The target is an HTH hxlR-type domain-containing protein: MDDCLPSYTPLEDTGFGYTLSLINGKYKMIIMYWLYGKTVMRFNEMQRCIGNISFRTLSNTLKELERDGLIIRKEYPQIPPKVEYRLSERGQSLIPLLDMMCEWGEQNKPS

The starting design is a nanobody: QVQLVESGGGLVQAGGSLRLSCAASGFTDGIGRMAWFRRAPGKEREFVAAISLSGSVTFYTDSVKGRFTISRDHAKNTVSLQMNSLRPEDTAVYYCAAVDMFKPARYESDYDYWGQGTRVTVSA

This is the structural model for those sequences.
Amino acid sequence: MDDCLPSYTPLEDTGFGYTLSLINGKYKMIIMYWLYGKTVMRFNEMQRCIGNISFRTLSNTLKELERDGLIIRKEYPQIPPKVEYRLSERGQSLIPLLDMMCEWGEQNKPS
Amino acid sequence: QVQLVESGGGLVQAGGSLRLSCAASGFTDGIGRMAWFRRAPGKEREFVAAISLSGSVTFYTDSVKGRFTISRDHAKNTVSLQMNSLRPEDTAVYYCAAVDMFKPARYESDYDYWGQGTRVTVSA
Repeated sequence: MDDCLPSYTPLEDTGFGYTLSLINGKYKMIIMYWLYGKTVMRFNEMQRCIGNISFRTLSNTLKELERDGLIIRKEYPQIPPKVEYRLSERGQSLIPLLDMMCEWGEQNKPS
Repeated sequence: QVQLVESGGGLVQAGGSLRLSCAASGFTDGIGRMAWFRRAPGKEREFVAAISLSGSVTFYTDSVKGRFTISRDHAKNTVSLQMNSLRPEDTAVYYCAAVDMFKPARYESDYDYWGQGTRVTVSA
């Protein structure tokens, strides 16, 4: 148990594990990419662009992204209410990582 | 209607510099990868440079590496090509090209949107 056991930081406490905890999931990275591409989006617009995502799943995913400080939700008090979403500065800082994942995928996916 | 409009072409002496710009408009679902291609007199169109959605990943053909720099202004939907140390063999019509977000753009045939081109002439 001595020097032969590496002193591992638990995965969740590593830089890799932390990043994974923020963006892991089926839709988080796709939502962030759309918000980068279009800058500001409303809920129904996101649902249309992503496709095949339920209202509940999109709603819950947006709440998680907001809780983690990756997106900003802004509600305008008008009738009907207008709610807009955009990336935070922290969320924007992750976009280069997503670009690299996309490029790797394009180079490595089957033709 | 999607439009790509190039500007910045002209006549320059060898060793000089030019900056090309391409303004994109009319995309409803965001702009994915953007690229520059060129066609020299009597030759087929060839790839010059490409840039990822955020600008973080760039690609260059070997003959322009170290001399040309592709960049992109996400807020203005523009892509630029800074061309330094120009040579007579860089003489061509330069075309801006783009794809929608999430579309592959591995080959010239993957690019769905093209500008009309801007002429660059490099004199000896």

All structures and effects described here are computed predictions, plausible but unverified by experiment. Numbering is sequential along each chain, and residues are the binder's unless marked as the target's.

CDR2 sits against a helix, with Ser52, Ser54 and Ser56 hydrogen-bonding to target Asp99. Leu53, Met101, Phe102 and framework His74 cover an aromatic patch formed by target Tyr33, Trp34 and Tyr36. In CDR1, Asp29 and Arg33 form salt bridges with target Lys38 and Glu103, respectively. Each step mutates the working design, which is replaced only by a predicted improvement.

## Step 1

Asp29 goes to Glu, Pro104 to Gly and Tyr107 to Thr. Asp29 touches target Trp34 and Lys38, Pro104 grazes target Glu106, and Tyr107 has no stable contact. In the model, this form performs far better than the start and becomes the working design. Glu29 adds a salt bridge to target Arg48, and Arg106 gains a hydrogen bond to target Ser111. Glycine may let CDR3 settle, though no mutation is isolated.

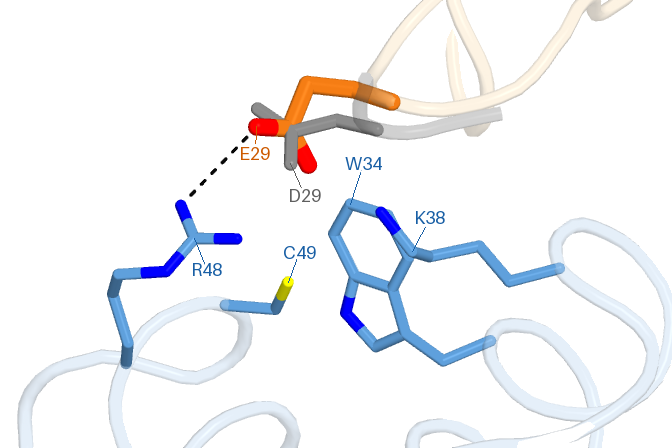
Asp29 to Glu (old side chain gray, new orange) beside target Trp34, Lys38 and Arg48 (blue). The close-ups each come from a single predicted structure, whose polar contacts are dashed; the text goes by what most predictions agree on, which may be fewer bonds.

## Step 2

Leu53 goes to Lys, Ser56 to Ala and Gly104 to Pro. Leu53 rests on target Tyr33 and Tyr36, Ser56 bonds to target Asp99, and Gly104 brushes target Cys102 and Glu106. The change badly hurts predicted binding. Lys53 leaves target Tyr36 and Ala56 lacks the bonding hydroxyl, both plausible costs.

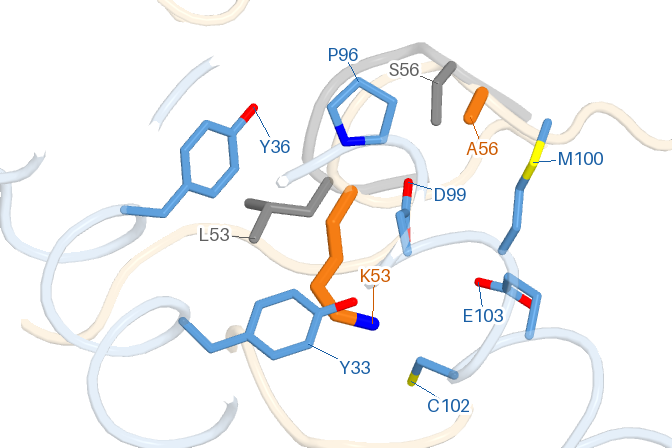
Leu53 to Lys and Ser56 to Ala near target Tyr33, Tyr36 and Asp99.

## Step 3

Lys103 goes to Ile, Gly104 to Leu and Arg106 to Glu. The first two skim the surface, while Arg106 hydrogen-bonds to target Glu106, Lys109 and Ser111. Introducing these mutations sharply decreases predicted affinity. The binder cannot be placed reliably, so repulsion from target Glu106 is only a guess.

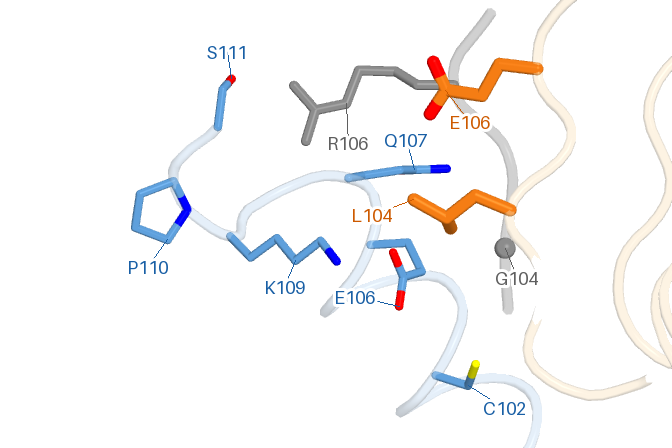
Arg106 to Glu and Gly104 to Leu near target Glu106, Lys109 and Ser111.

## Step 4

Gly104, lightly touching target Cys102 and Glu106, goes to Arg. As a result, predicted affinity is lost. Arginine only grazes target Glu106 and Ser111, so it probably costs loop flexibility for little return.

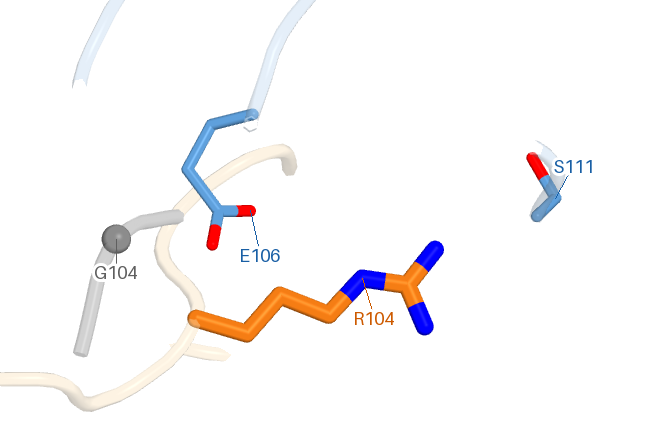
Gly104 to Arg near target Glu106 and Ser111, with the old binder overlaid on the new pose.

## Step 5

Glu29 goes to Lys, Ser54 to Asn and Arg106 to Trp. Glu29 pairs with target Lys38 and Arg48, Ser54 bonds to target Asp99, and Arg106 holds the target's C-terminal tail. The model estimates greatly diminished binding. Both salt bridges vanish, as do the side-chain hydrogen bond at 54 and the tail bonds at 106. New packing by Asn54 and Trp106 apparently cannot compensate.

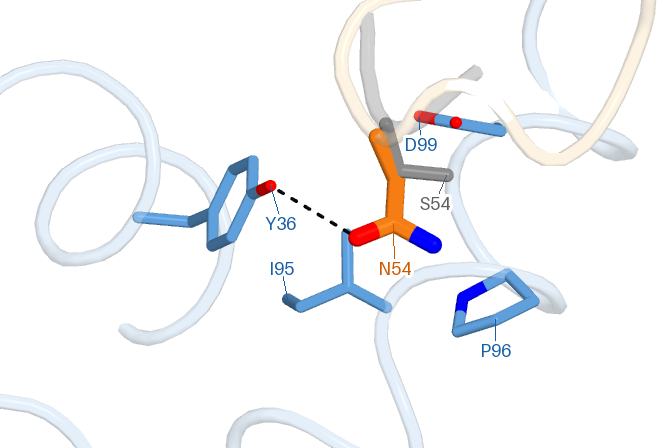
Ser54 to Asn near target Tyr36, Ile95, Pro96 and Asp99.

## Step 6

Glu29 goes to Asp, Ser54 to Gly, Phe59 to Ser and Gly104 to Ser. Their target partners include Lys38, Asp99, Glu103 and, faintly, Glu106, respectively. This form is predicted to perform better than the working design and replaces it.

Asp29 keeps both salt bridges, Ser59 loses contact, and Ser104 hydrogen-bonds to target Glu106 and Lys109. The backbones of Gly54, Gly55 and Ser56 now all bond to target Asp99. Glycine may help the loop cup that carboxylate, but the credit cannot be divided.

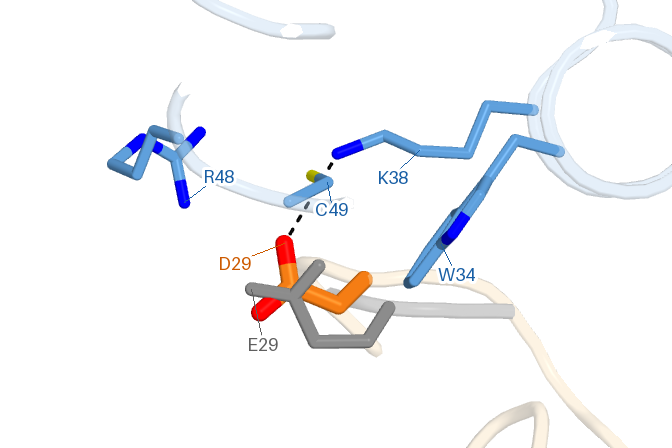
Glu29 to Asp near target Trp34, Lys38 and Arg48.

## Step 7

Arg33 goes to Lys, Ser56 to Arg and Met101 to Asp. Arg33 pairs with target Glu103, Ser56 bonds to target Asp99, and Met101 lies on target Trp34 and Gly37. The change severely hurts modelled binding, and no dependable pose emerges. Putting a carboxylate against the aromatic patch is one possible cause.

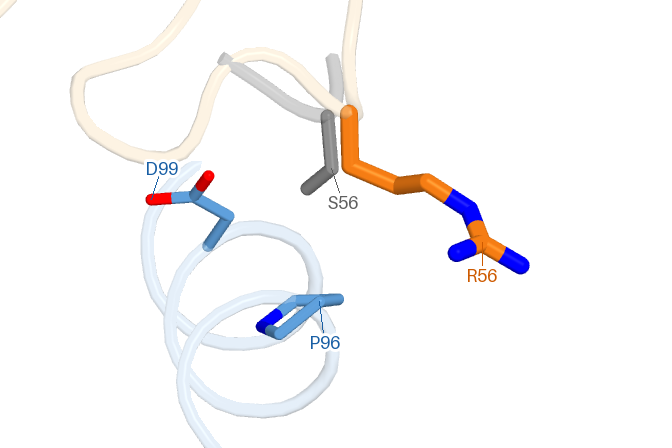
Ser56 to Arg near target Pro96 and Asp99.

## Step 8

Ser56, which touches target Pro96 and bonds to target Asp99, goes to Glu. Introducing it decreases predicted affinity. The backbone bond survives but the hydroxyl's bond is gone, and an acid probably sits poorly beside another acid.

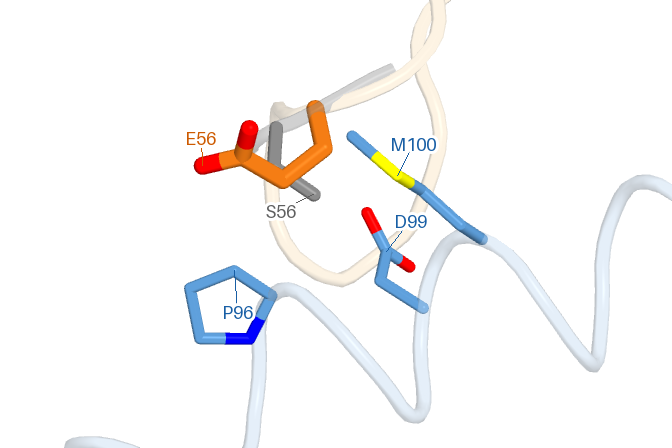
Ser56 to Glu near target Pro96, Asp99 and Met100.

## Step 9

Thr28 goes to Asp, Phe102 to Tyr and Arg106 to Asn. Thr28 bonds through its backbone to target Lys38, Phe102 lies against target Tyr33 and Trp34, and Arg106 bonds to the backbone of target Glu106 and Lys109. With these mutations, computed affinity is lost. Asp28 keeps its bond, but Tyr102 leaves target Tyr33 and Asn106 makes no hydrogen bonds; either loss could be responsible.

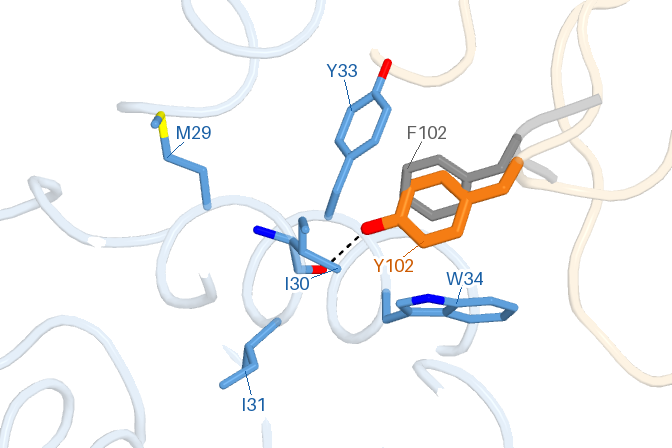
Phe102 to Tyr near target Ile30, Tyr33 and Trp34.

## Step 10

Asp100, which has no lasting target contact, goes to Gly. The model estimates that this boosts binding, and it joins the working design. Gly100 makes no contact either, but Met101 regains target Tyr33 and Arg106 regains target Ser111, both lost in step 6. Asp29 slips off target Trp34. The benefit is probably indirect, with glycine letting CDR3 seat its other residues better.

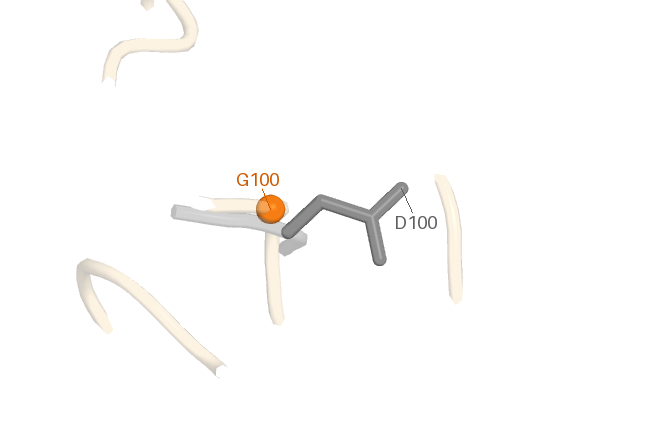
Asp100 to Gly, with no target residue near enough to draw.

## Step 11

Asp29 goes to Glu, Leu53 to Met, Gly54 to Ser and Val57 to Ile. Asp29 pairs with target Lys38, Leu53 covers the aromatic patch, and Gly54 and Val57 meet target Asp99. This form is predicted to perform far worse than the working design. The salt bridge breaks, and although Ser54 adds a bond to target Asp99, Gly55 and Ser56 lose theirs, suggesting a distorted loop.

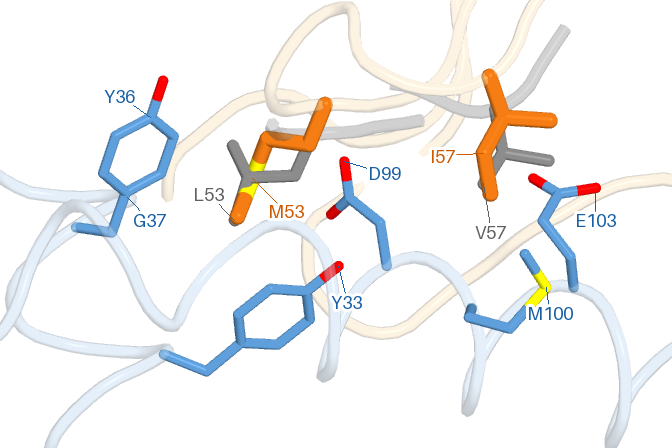
Leu53 to Met and Val57 to Ile near target Tyr33, Tyr36 and Met100.

## Step 12

Gly54 goes to Ser, Met101 to Phe, Lys103 to Arg and Thr107 to Ser. Gly54 bonds to target Asp99, Met101 covers target Tyr33, Trp34 and Gly37, and the others make little or no contact. The change greatly hurts predicted binding. Phe101 keeps the same partners, but Gly55 and Ser56 again lose their backbone bonds, casting suspicion on Ser54.

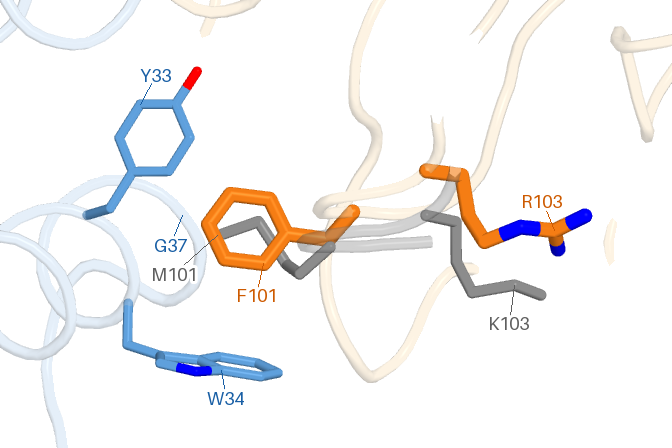
Met101 to Phe and Lys103 to Arg, with target Tyr33, Trp34 and Gly37.

## Step 13

Leu53 goes to Ile, Gly55 to Ile and Ser104 to Glu. Leu53 touches target Tyr33, Tyr36 and Gly37, Gly55 bonds to target Asp99, and Ser104 bonds to target Glu106 and Lys109. Introducing the three steeply decreases expected affinity. Ile53 misses target Gly37, and Glu104 trades serine's bonds for a salt bridge to target Lys109. Branching near the backbone may strain CDR2.

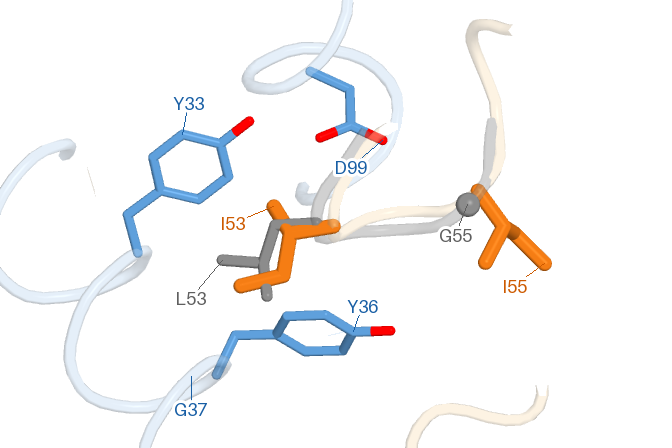
Leu53 to Ile and Gly55 to Ile near target Tyr36, Gly37 and Asp99.

## Step 14

Gly54 goes to Thr, Lys103 to Arg, Ser104 to Pro and Thr107 to Gly. Only Gly54 and Ser104 are firmly engaged, the first with target Asp99 and the second with target Glu106 and Lys109. As a result of these mutations, much predicted affinity is lost. Thr54 gains contacts, but the hydrogen bonds at 55 and 104 disappear, which likely matters more.

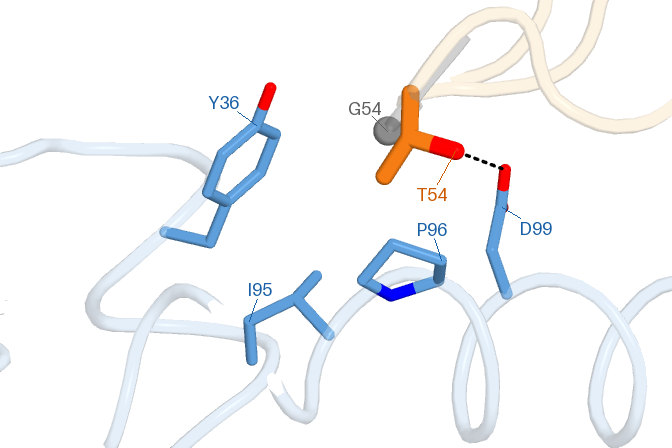
Gly54 to Thr near target Tyr36, Ile95 and Asp99.

## Step 15

Leu53 goes to Met, Lys103 to Asn, Ser104 to Lys and Arg106 to His. Leu53 sits on the aromatic patch, Lys103 grazes target Glu106, and Ser104 and Arg106 hold the target's tail. The model estimates severely diminished binding. Met53 retains leucine's partners, while Lys104 and His106 form no hydrogen bonds, so release of the tail is the likelier cause.

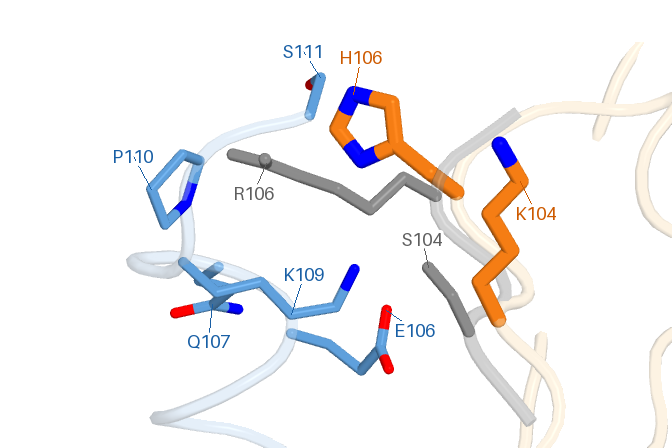
Arg106 to His and Ser104 to Lys near target Glu106, Lys109 and Ser111.

## Step 16

Arg33 goes to Lys, Leu53 to Ile and Ser104 to Arg. Their target partners include Glu103, Gly37 and Lys109, respectively. In the model, this form performs far worse than the working design. Lys33 keeps its salt bridge and Arg104 gains one with target Glu106. However, Ile53 loses target Gly37, and Arg106 loses two bonds to the target backbone, perhaps displaced by Arg104.

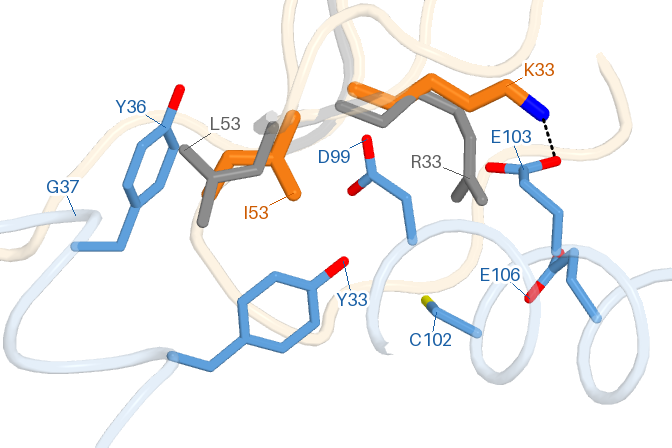
Leu53 to Ile and Arg33 to Lys near target Tyr33, Gly37 and Glu103.

## Step 17

Arg33 goes to Leu, Ser52 to Thr and Gly55 to Asn. Arg33 pairs with target Glu103, and the other two bond to target Asp99. The change badly hurts predicted binding, leaving no trustworthy pose. Leucine cannot form the salt bridge, and larger residues may crowd CDR2.

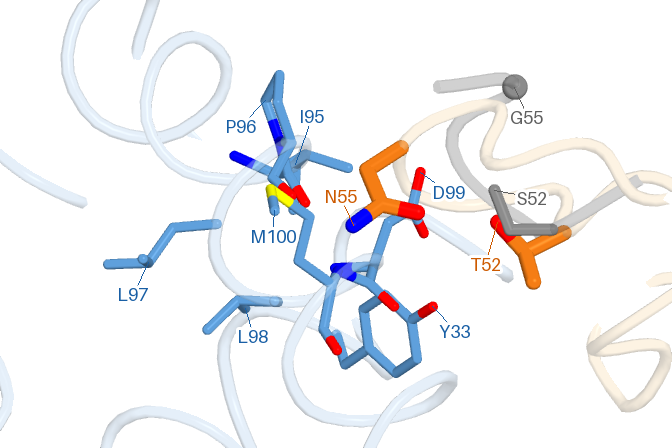
Gly55 to Asn and Ser52 to Thr, overlaid on the earlier pose near target Pro96 and Asp99.

## Step 18

Ser52 goes to Asn, Leu53 to Val, Gly54 to Trp and Gly55 to Arg. Leu53 lies on the aromatic patch, and the rest bond to target Asp99. Introducing these mutations greatly decreases predicted affinity. Placement is too uncertain to read contacts, but such bulk probably cannot fit this turn.

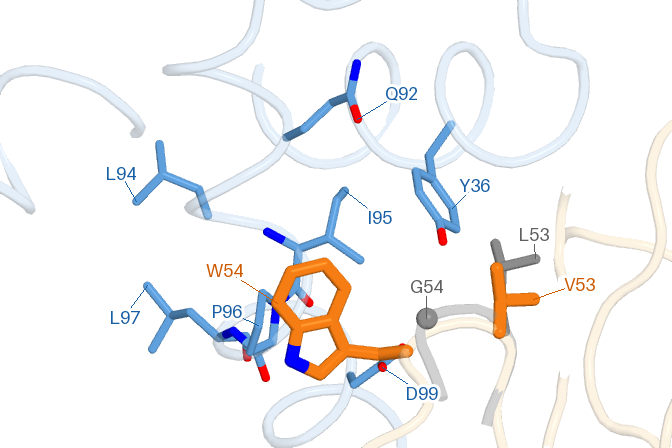
Gly54 to Trp and Leu53 to Val, overlaid on the earlier pose near target Tyr36 and Asp99.

## The final design

The best design comes from step 10: QVQLVESGGGLVQAGGSLRLSCAASGFTDGIGRMAWFRRAPGKEREFVAAISLGGSVTSYTDSVKGRFTISRDHAKNTVSLQMNSLRPEDTAVYYCAAVGMFKSARTESDYDYWGQGTRVTVSA

It carries Ser54 to Gly, Phe59 to Ser, Asp100 to Gly, Pro104 to Ser and Tyr107 to Thr. Its interface is confidently modelled, and its predicted binding is far better than the start's.

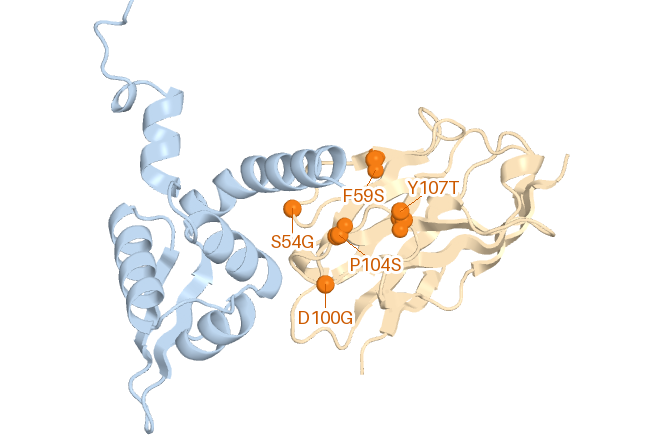
The final complex, with the target pale blue, the binder pale orange and side chains that differ from the start as orange spheres.

## What the target wants

The predictions favor a compact CDR2 turn around target Asp99, with hydroxyls from Ser52 and Ser56 and backbone bonds from Gly54, Gly55 and Ser56. They favor hydrophobic Leu53, Met101 and Phe102 on the aromatic patch, an acid at 29 facing target Lys38, and Arg33 facing target Glu103. In CDR3, they favor a flexible Gly100, a small, polar Ser104 and a long Arg106 bonding to the target's tail.

They disfavor an acid at 56 and arginine at 104, each tested alone. Combined mutations also argue, less directly, against enlarging 54 or 55, replacing Leu53 or Arg106, reversing the charge at 29, and putting charge on the aromatic patch.